The target is a bacterial sulfatase-modifying factor enzyme-like domain-containing protein.

Target sequence: MKKKLIPETVRVEVKGQRVEIGRFEVTRAQWAAFKPSYHFSPETANLPVSGLSFEDAQKYVQWLSQLTGEKYRLPRVAELESLSKKAKTGNTLDYWAGYTLNYDDAQQLQQFLKKKGQLTLLLPVDYFAPSGPELIFGLGGNVAEWAVNEQGQGQIVGRCAWTPEDQKTKYTPPLTYVGLRVLKEIPKEK

Starting minibinder: MSDKSKIIIRQLINRAYVVYFLIKRRYKKANKNGGSDDDKKEILKTFLKGVLKILQIILDQFR

In silico complex, binder last:
Amino acid sequence: MKKKLIPETVRVEVKGQRVEIGRFEVTRAQWAAFKPSYHFSPETANLPVSGLSFEDAQKYVQWLSQLTGEKYRLPRVAELESLSKKAKTGNTLDYWAGYTLNYDDAQQLQQFLKKKGQLTLLLPVDYFAPSGPELIFGLGGNVAEWAVNEQGQGQIVGRCAWTPEDQKTKYTPPLTYVGLRVLKEIPKEK
Amino acid sequence: MSDKSKIIIRQLINRAYVVYFLIKRRYKKANKNGGSDDDKKEILKTFLKGVLKILQIILDQFR
């Protein structure tokens, strides 16, 4: 796969409307094109970018729209939830461990990872087999993703690399496991 | 071995380390609460199955 400044998108129908959704989560290399002060080790270029605010995610898609002349935005919550129903597997801790993570284990893992500093559970955006006939990657884990709710506010959607499965619980992923994927609107006249 | 495979292997090894940490906590918790030997054996079996899965994926990177 060629390295690209612009995230690859694929046409899908979501809630009766055709859009182009990012085939992958936005990579660290793609984020660095937007924010040159962002630093990453070159070998991690294909890891998803994470640890960013909703406001920074919005600025990214605004920048991408200006750069390309296309209408990029973050997905809506309902759009991501609809697409994520297709995900069969993903980069989650439960998948690898063979047991359901609970809230206490997730809290202790967060403290453990903070202490280690360099340890991450993230994988390249194209590592796990894609979901559905459109071949969309990362919907079942890796990073949870910023979306826009019905009130226009940021909301984190989806599972990440250590999401506990026991509850669909009140557990919120740490921002170090939250990234984004882009959505490009298709012009109505075409 | 490609740079992409090196990253995947590194991240899988890190994952195995994290799983070991979590299962060690679960095992100690079972001991403290008076868990049966059967409970502790099931925890260890689950850990071993997870590690074997991770190791197989790492081996697949060498094909």
């Amino acid at each position: 796969m060629k390295k690209k400044l612009i995230p690859e998108t694929v046409r899908v129908e979501v809630k009766g409307q055709r859009v182009e959704i990012g085939r992958f989560e936005v990579t660290r290399a793609q984020w660095a094109a937007f924010k040159p002060s962002y630093h990453f080790s070159p070998e991690t270029a294909n890891l998803p970018v994470s640890g960013l605010s909703f406001e920074d995610a919005q600025k990214y898609v605004q920048w991408l729209s200006q750069l390309t002349g296309e209408k990029y935005r973050l997905p809506r919550v309902a759009e991501l939830e609809s697409l994520s129903k297709k995900a069969k597997t993903g980069n989650t801790l439960d998948y690898w461990a063979g047991y359901t993570l609970n809230y206490d284990d997730a809290q202790q893992l967060q403290q453990f990872l903070k202490k280690k500093g360099q340890l991450t559970l993230l994988l390249p955006v194209d590592y796990f087999a894609p979901s559905g006939p459109e071949l969309i990657f990362g919907l079942g884990g890796n990073v949870a993703e910023w979306a826009v709710n019905e009130q226009g506010q940021g909301q984190i959607v989806g599972r990440c690399a250590w999401t506990p499965e026991d509850q669909k619980t009140k557990y919120t992923p740490p921002l170090t496991y939250v990234g984004l994927r882009v959505l490009k609107e298709i012009p109505k006249e075409k | 071995m490609s740079d992409k495979s090196k990253i995947i292997i590194r991240q899988l090894i890190n994952r195995a380390y994290v799983v070991y940490f979590l299962i060690k906590r679960r095992y100690k918790k079972a001991n403290k609460n008076g868990g049966s030997d059967d409970d502790k054996k099931e925890i260890l079996k689950t850990f071993l199955k997870g590690v074997l899965k991770i190791l197989q994926i790492i081996l697949d990177q060498f094909r």

All structures and binding outcomes here are computed predictions, not measurements.

## Candidate 1

Predicted affinity goes down for the binder carrying N14W, L22Y and R25S. In the starting design, which remains the baseline, N14 rests on target L119 and L22 on target L101 and D105, while R25 forms salt bridges with target D104 and D105. Serine cannot supply that charge pairing, and the new aromatic rings may crowd their sites. These are inferences, since the candidate cannot be placed reliably on the target.

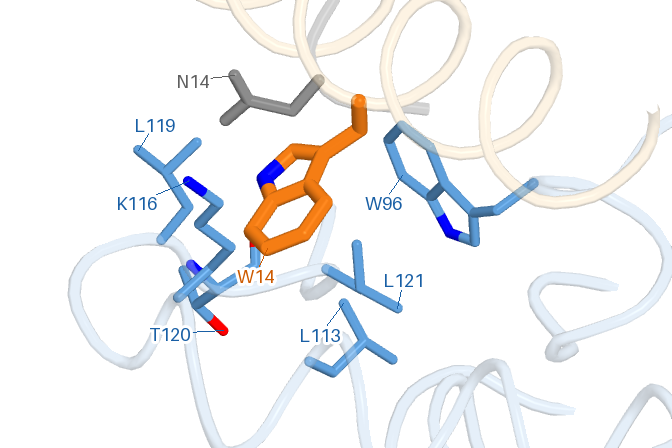
Binder substitution N14W near target K116, L119 and T120, with the old side chain gray, the new one orange and target residues blue. These views use one predicted model apiece and draw its polar contacts as dashes; the text goes by what most predictions agree on, which may be fewer bonds.

## Candidate 2

With I7L and R25K, the binder is predicted to hold the target less firmly, and neither substitution is kept. Baseline I7 touches target E43 and P124. Both changes are conservative, yet the binding position becomes uncertain. Leucine's branching may fit less well, or lysine may not span target D104 and D105 as arginine's broad guanidinium group does.

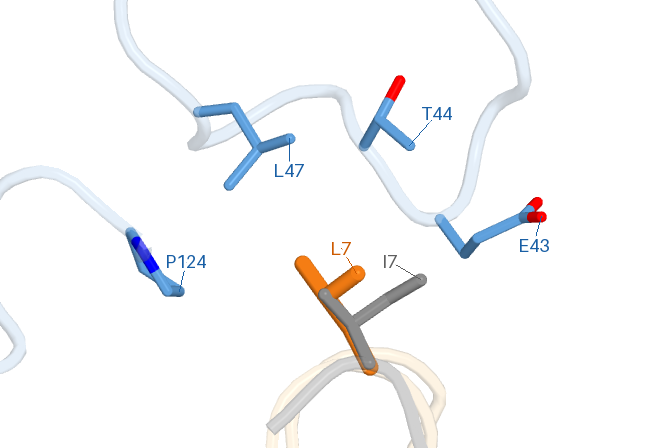
Binder substitution I7L beside target E43, T44, L47 and P124.

## Candidate 3

All told, the K4Y, R26L and G50W variant is expected to bind about as well as the baseline, which stays. Binder Y4 trades a salt bridge with target D126 for a hydrogen bond and packing against P124 and D126. L26 settles against target Y99, which arginine only grazes, and W50 meets target A97 and hydrogen-bonds to its backbone. These gains may be offset by the lost salt bridge and by binder I7 losing touch with target E43.

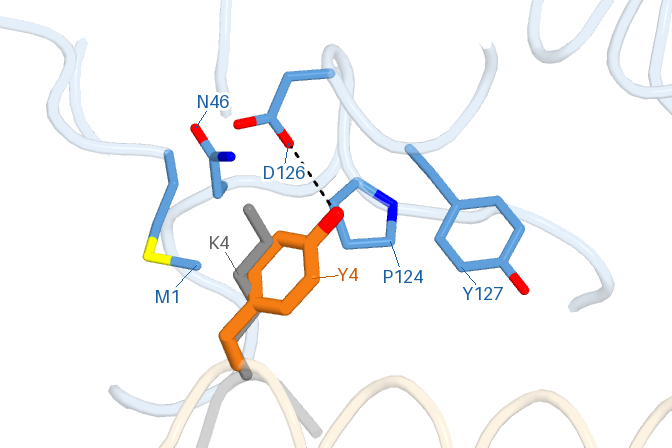
Binder substitution K4Y beside target P124, D126 and Y127.

## Candidate 4

If you make V18T and R25N, predicted binding goes down, so both are dropped. Baseline V18 sits among target L109, F112 and L121. No dependable complex emerges, but threonine would bring a hydroxyl into that hydrophobic patch, and asparagine would remove the charge facing target D104 and D105.

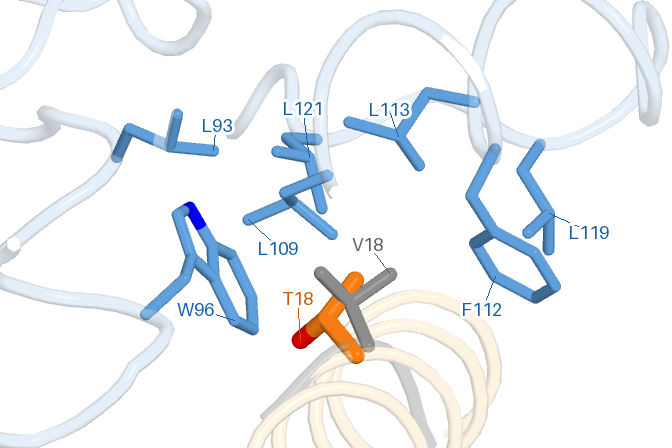
Binder substitution V18T among target L93, L109, F112 and L121.

## Candidate 5

After I7N, V18W and R25V, computed affinity is lower, and the baseline stands. Asparagine puts a polar group where I7 meets target P124, tryptophan may be too large for the patch around target L109, and valine cannot replace R25's salt bridges. Any of these could matter, as the modelled arrangement is too uncertain to read.

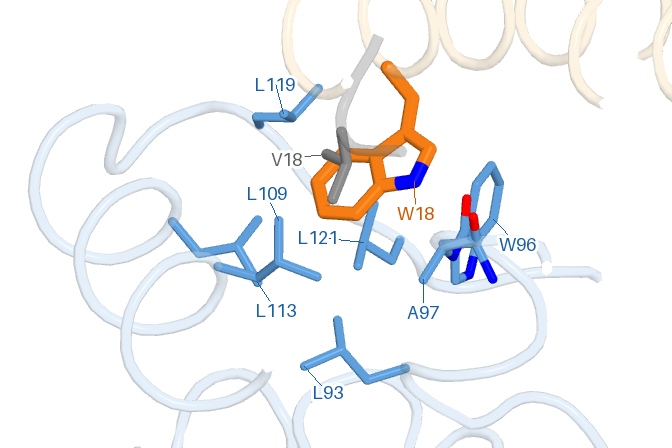
Binder substitution V18W among target L93, W96, L109 and L121.

## Candidate 6

R10H, Q11Y and Y17W leave predicted binding about as it is, and are not carried forward. Binder H10 gives up the salt bridge to target E43, and W17 loses tyrosine's contacts with target F112 and K116. In return, Y11 extends its packing from target T120 and L123 to L47 and P124, and binder R26 gains a salt bridge with target D105. The gains and losses plausibly cancel.

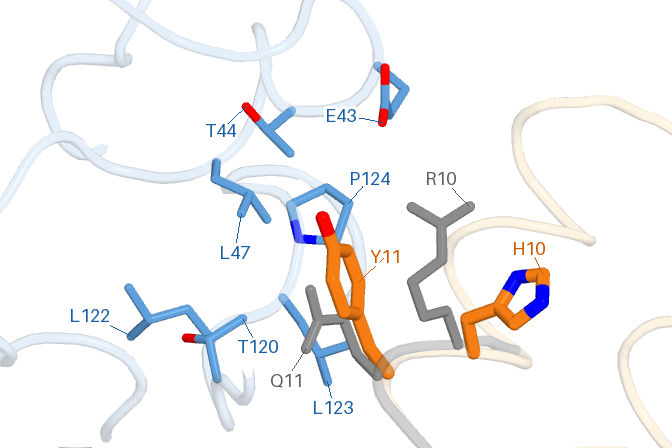
Binder substitutions Q11Y and R10H near target E43, L47, T120, L123 and P124.

## Candidate 7

Predicted affinity falls for the R10Y, N14H and R15E variant, which is set aside. Baseline R15 lies against target W96 and hydrogen-bonds to target N91 and the L121 backbone, while R10 pairs with target E43. Glutamate cannot donate those hydrogen bonds, and tyrosine cannot form the salt bridge. Without a trustworthy placement, their effects and that of N14H remain conjecture.

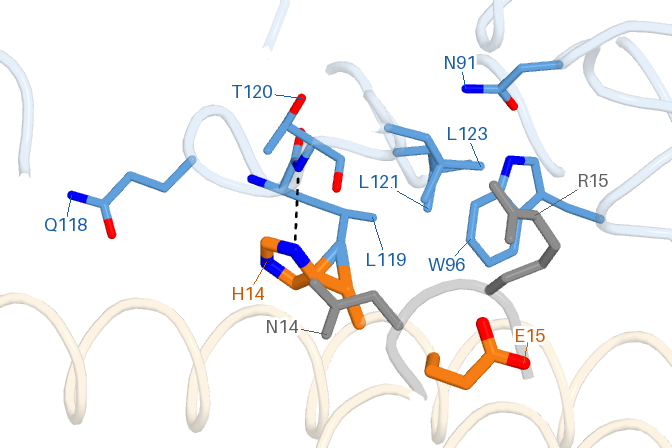
Binder substitutions N14H and R15E near target N91, W96, L119 and L121.

## Candidate 8

With I7R and V18S, the modelled hold on the target is less firm, and the baseline is unchanged. The new contacts are unresolved. Serine probably suits the nonpolar surface of target L109, F112 and L121 poorly, although arginine could also disturb the packing that I7 provides at target P124.

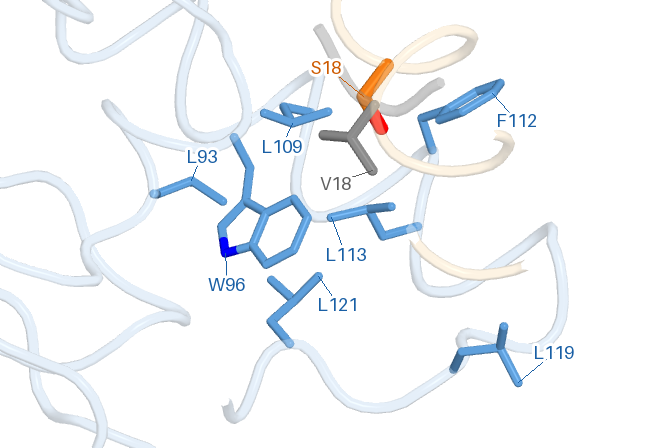
Binder substitution V18S among target L93, L109, F112 and L121.

## Candidate 9

Overall, the I8V and L22Q variant is predicted to bind more weakly and is discarded. Valine shortens the side chain that reaches target P124 and Y127, and glutamine puts an amide where leucine meets target L101. Reduced hydrophobic packing is a reasonable guess, though no clear binding mode supports it.

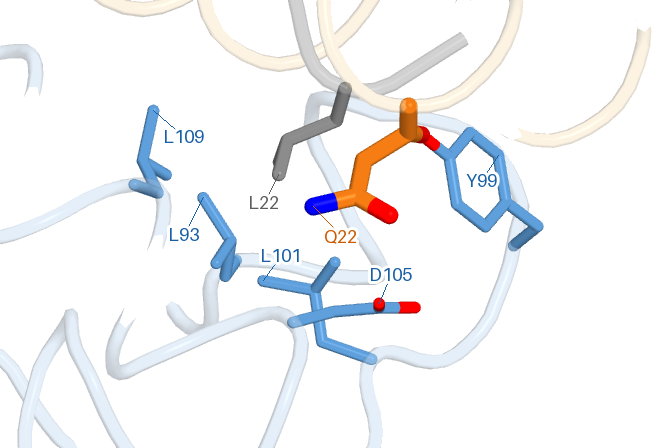
Binder substitution L22Q near target L93, L101, D105 and L109.

## Candidate 10

Make F21H and L22R, and expected binding goes down, so neither is retained. Baseline F21 lies across target Q108 and F112, with L22 close by on target L101. The candidate's position is in doubt, but both substitutions add polarity to this hydrophobic stretch, which may cost more than arginine could gain from target D105.

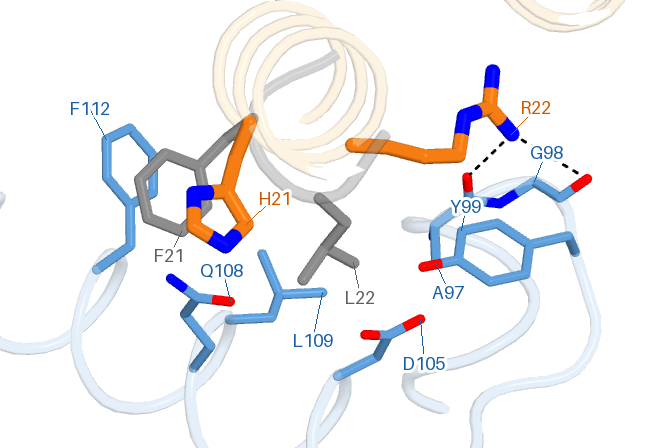
Binder substitutions L22R and F21H near target Y99, D105, Q108 and F112.

## Candidate 11

After Q11R, L12N and F21I, predicted affinity is lower, and the starting design remains the baseline. There, Q11 touches target T120 and L123, L12 touches target W96, and F21 touches target Q108 and F112. Losing leucine's nonpolar surface or phenylalanine's ring could explain the decline, as could the added charge, but the complex is too poorly defined to say.

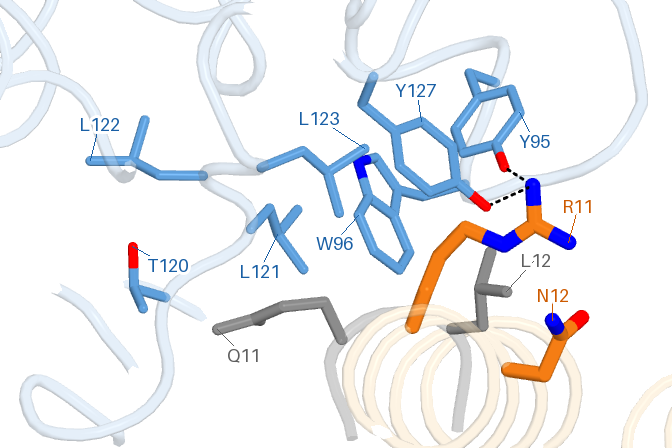
Binder substitutions Q11R and L12N near target W96, T120 and L123.

## Candidate 12

What R15I and G50S do to predicted binding is strengthen it greatly, and this candidate becomes the baseline. Binder I15 gives up arginine's hydrogen bonds and nestles against target W96, L121 and L123, suggesting that this site prefers a hydrophobic side chain to a partly buried charge. Where G50 only brushes target W96, S50 hydrogen-bonds to the backbone of W96 and A97. Binder Q11 also gains a hydrogen bond to the target's T120 backbone. Since the substitutions arrive together, neither can take sole credit.

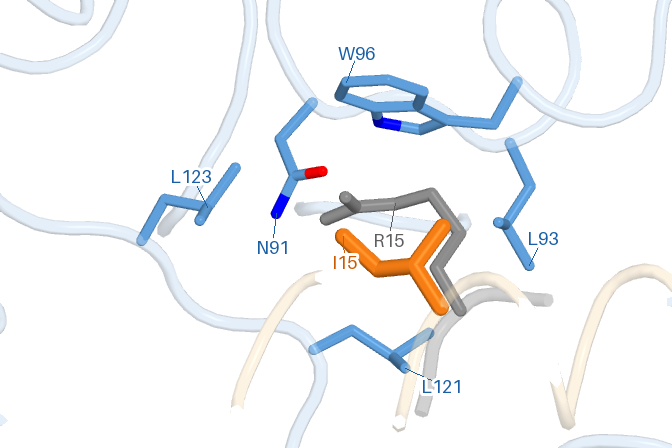
Binder substitution R15I among target N91, W96, L121 and L123.

## Candidate 13

Computed affinity drops sharply for the L12I, N14D and K29F variant, so candidate 12 stays the baseline. Binder I12 still touches target W96. D14 stays against target L119 but loses asparagine's hydrogen bond to the T120 backbone, perhaps because aspartate lacks a side-chain donor. F29 forfeits the salt bridge to target D104 and finds no lasting partner.

Elsewhere, binder I8 and Q11 gain contact with target W96, while I15 loses target L123 and V19 loses target W96 and A97. The lost polar links and shifted packing may both contribute.

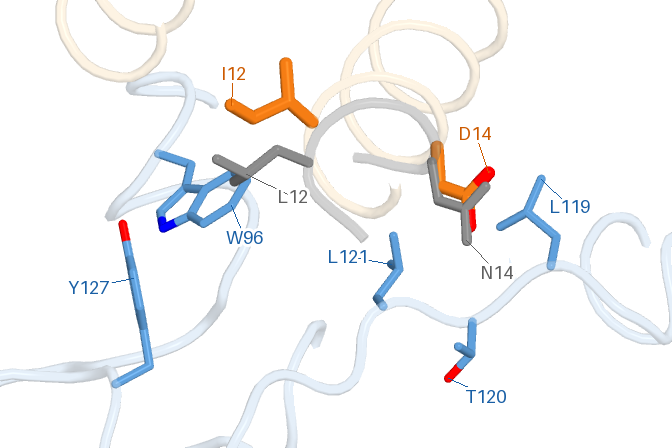
Binder substitutions N14D and L12I near target W96, L119 and T120.

## Candidate 14

With I15Q and Y17W, the binder is predicted to hold the target far less firmly, and both are rejected. Binder Q15 keeps target W96 but loses L121 and L123. W17 keeps target F112 and K116, without tyrosine's hydrogen bond to K116 or its contact with L119. Binder V18 also loses target L93 and L121, and Q11 loses its bond to the target's T120 backbone. Because Y17W also appears in the roughly neutral candidate 6, polarity at position 15 is the likelier cause, though the backgrounds differ.

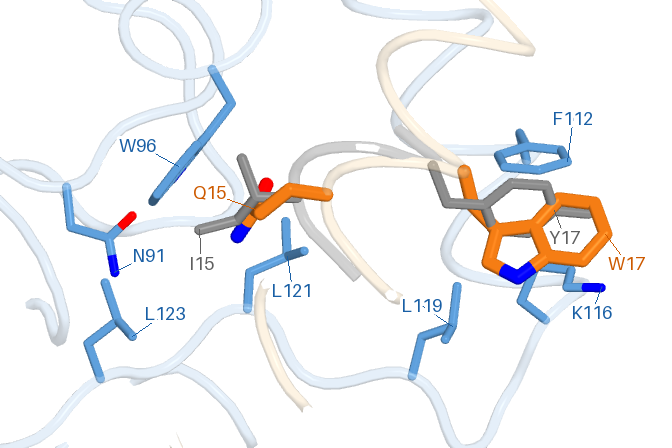
Binder substitutions I15Q and Y17W near target W96, F112, K116, L121 and L123.

## Candidate 15

All told, the K4Y, V18A and I57A variant is predicted to bind more strongly, and it becomes the baseline. Where K4 now only skims target D126, Y4 hydrogen-bonds to it and lies against target P124. A18 keeps target L93 and L121 while losing L109, A57 still reaches target W96, and Q11 gains contact with target L122.

Tyrosine may help here because, unlike in candidate 3, it displaces no salt bridge. The small, helix-favoring alanines might also let the binder sit closer. The individual effects cannot be separated.

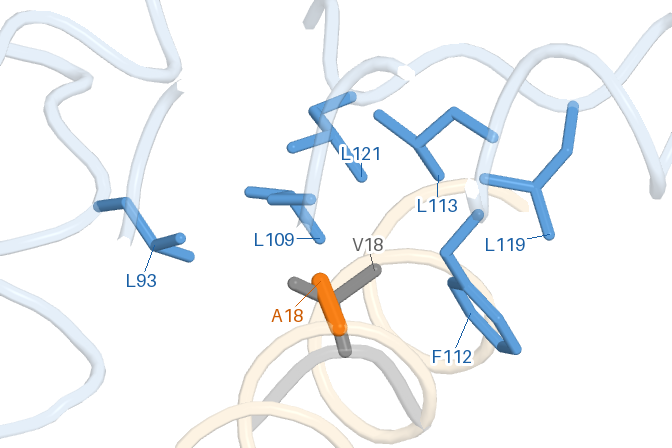
Binder substitution V18A among target L93, L109, F112 and L121.

## What the predictions favor

The best design overall is candidate 15, which carries K4Y, R15I, V18A, G50S and I57A and is predicted to bind far more strongly than the start.

Final sequence: MSDYSKIIIRQLINIAYAVYFLIKRRYKKANKNGGSDDDKKEILKTFLKSVLKILQAILDQFR

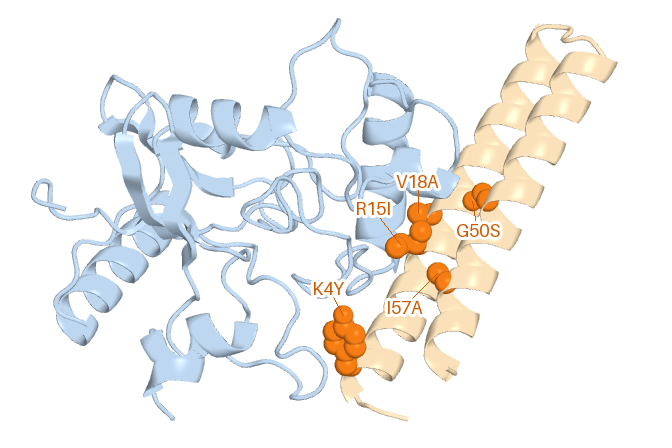
The whole final complex, with the target pale blue, the binder pale orange and side chains that differ from the start as orange spheres.

The predictions favor a hydrophobic face on the binder's first helix. L12, I15 and V19 gather around target W96, with I15 also reaching target L121 and L123. Position 18 suits a small nonpolar residue, alanine or valine, beside target L93 and L121. F21 and L22 extend the face toward target F112 and L101, while Y4, I7 and I8 cover the region around target L47, P124 and Y127. The second helix meets target W96 through K53, I54 and A57, with S50 bonding to its backbone.

Around this core, the favored design matches the target's polar groups. Binder R25 and K29 supply positive charge at the target's acidic D104 and D105 patch, and the Q11 and N14 amides suit the target backbone near T120. Binder R10 pairs with target E43, though that bridge appears replaceable when other contacts are gained.

The predictions argue against polar or charged replacements at binder positions 12, 15, 18, 21 and 22, tryptophan at 18, and giving up I7, N14, R25 or K29. Every candidate combines substitutions, so these preferences are inferred from patterns rather than isolated effects.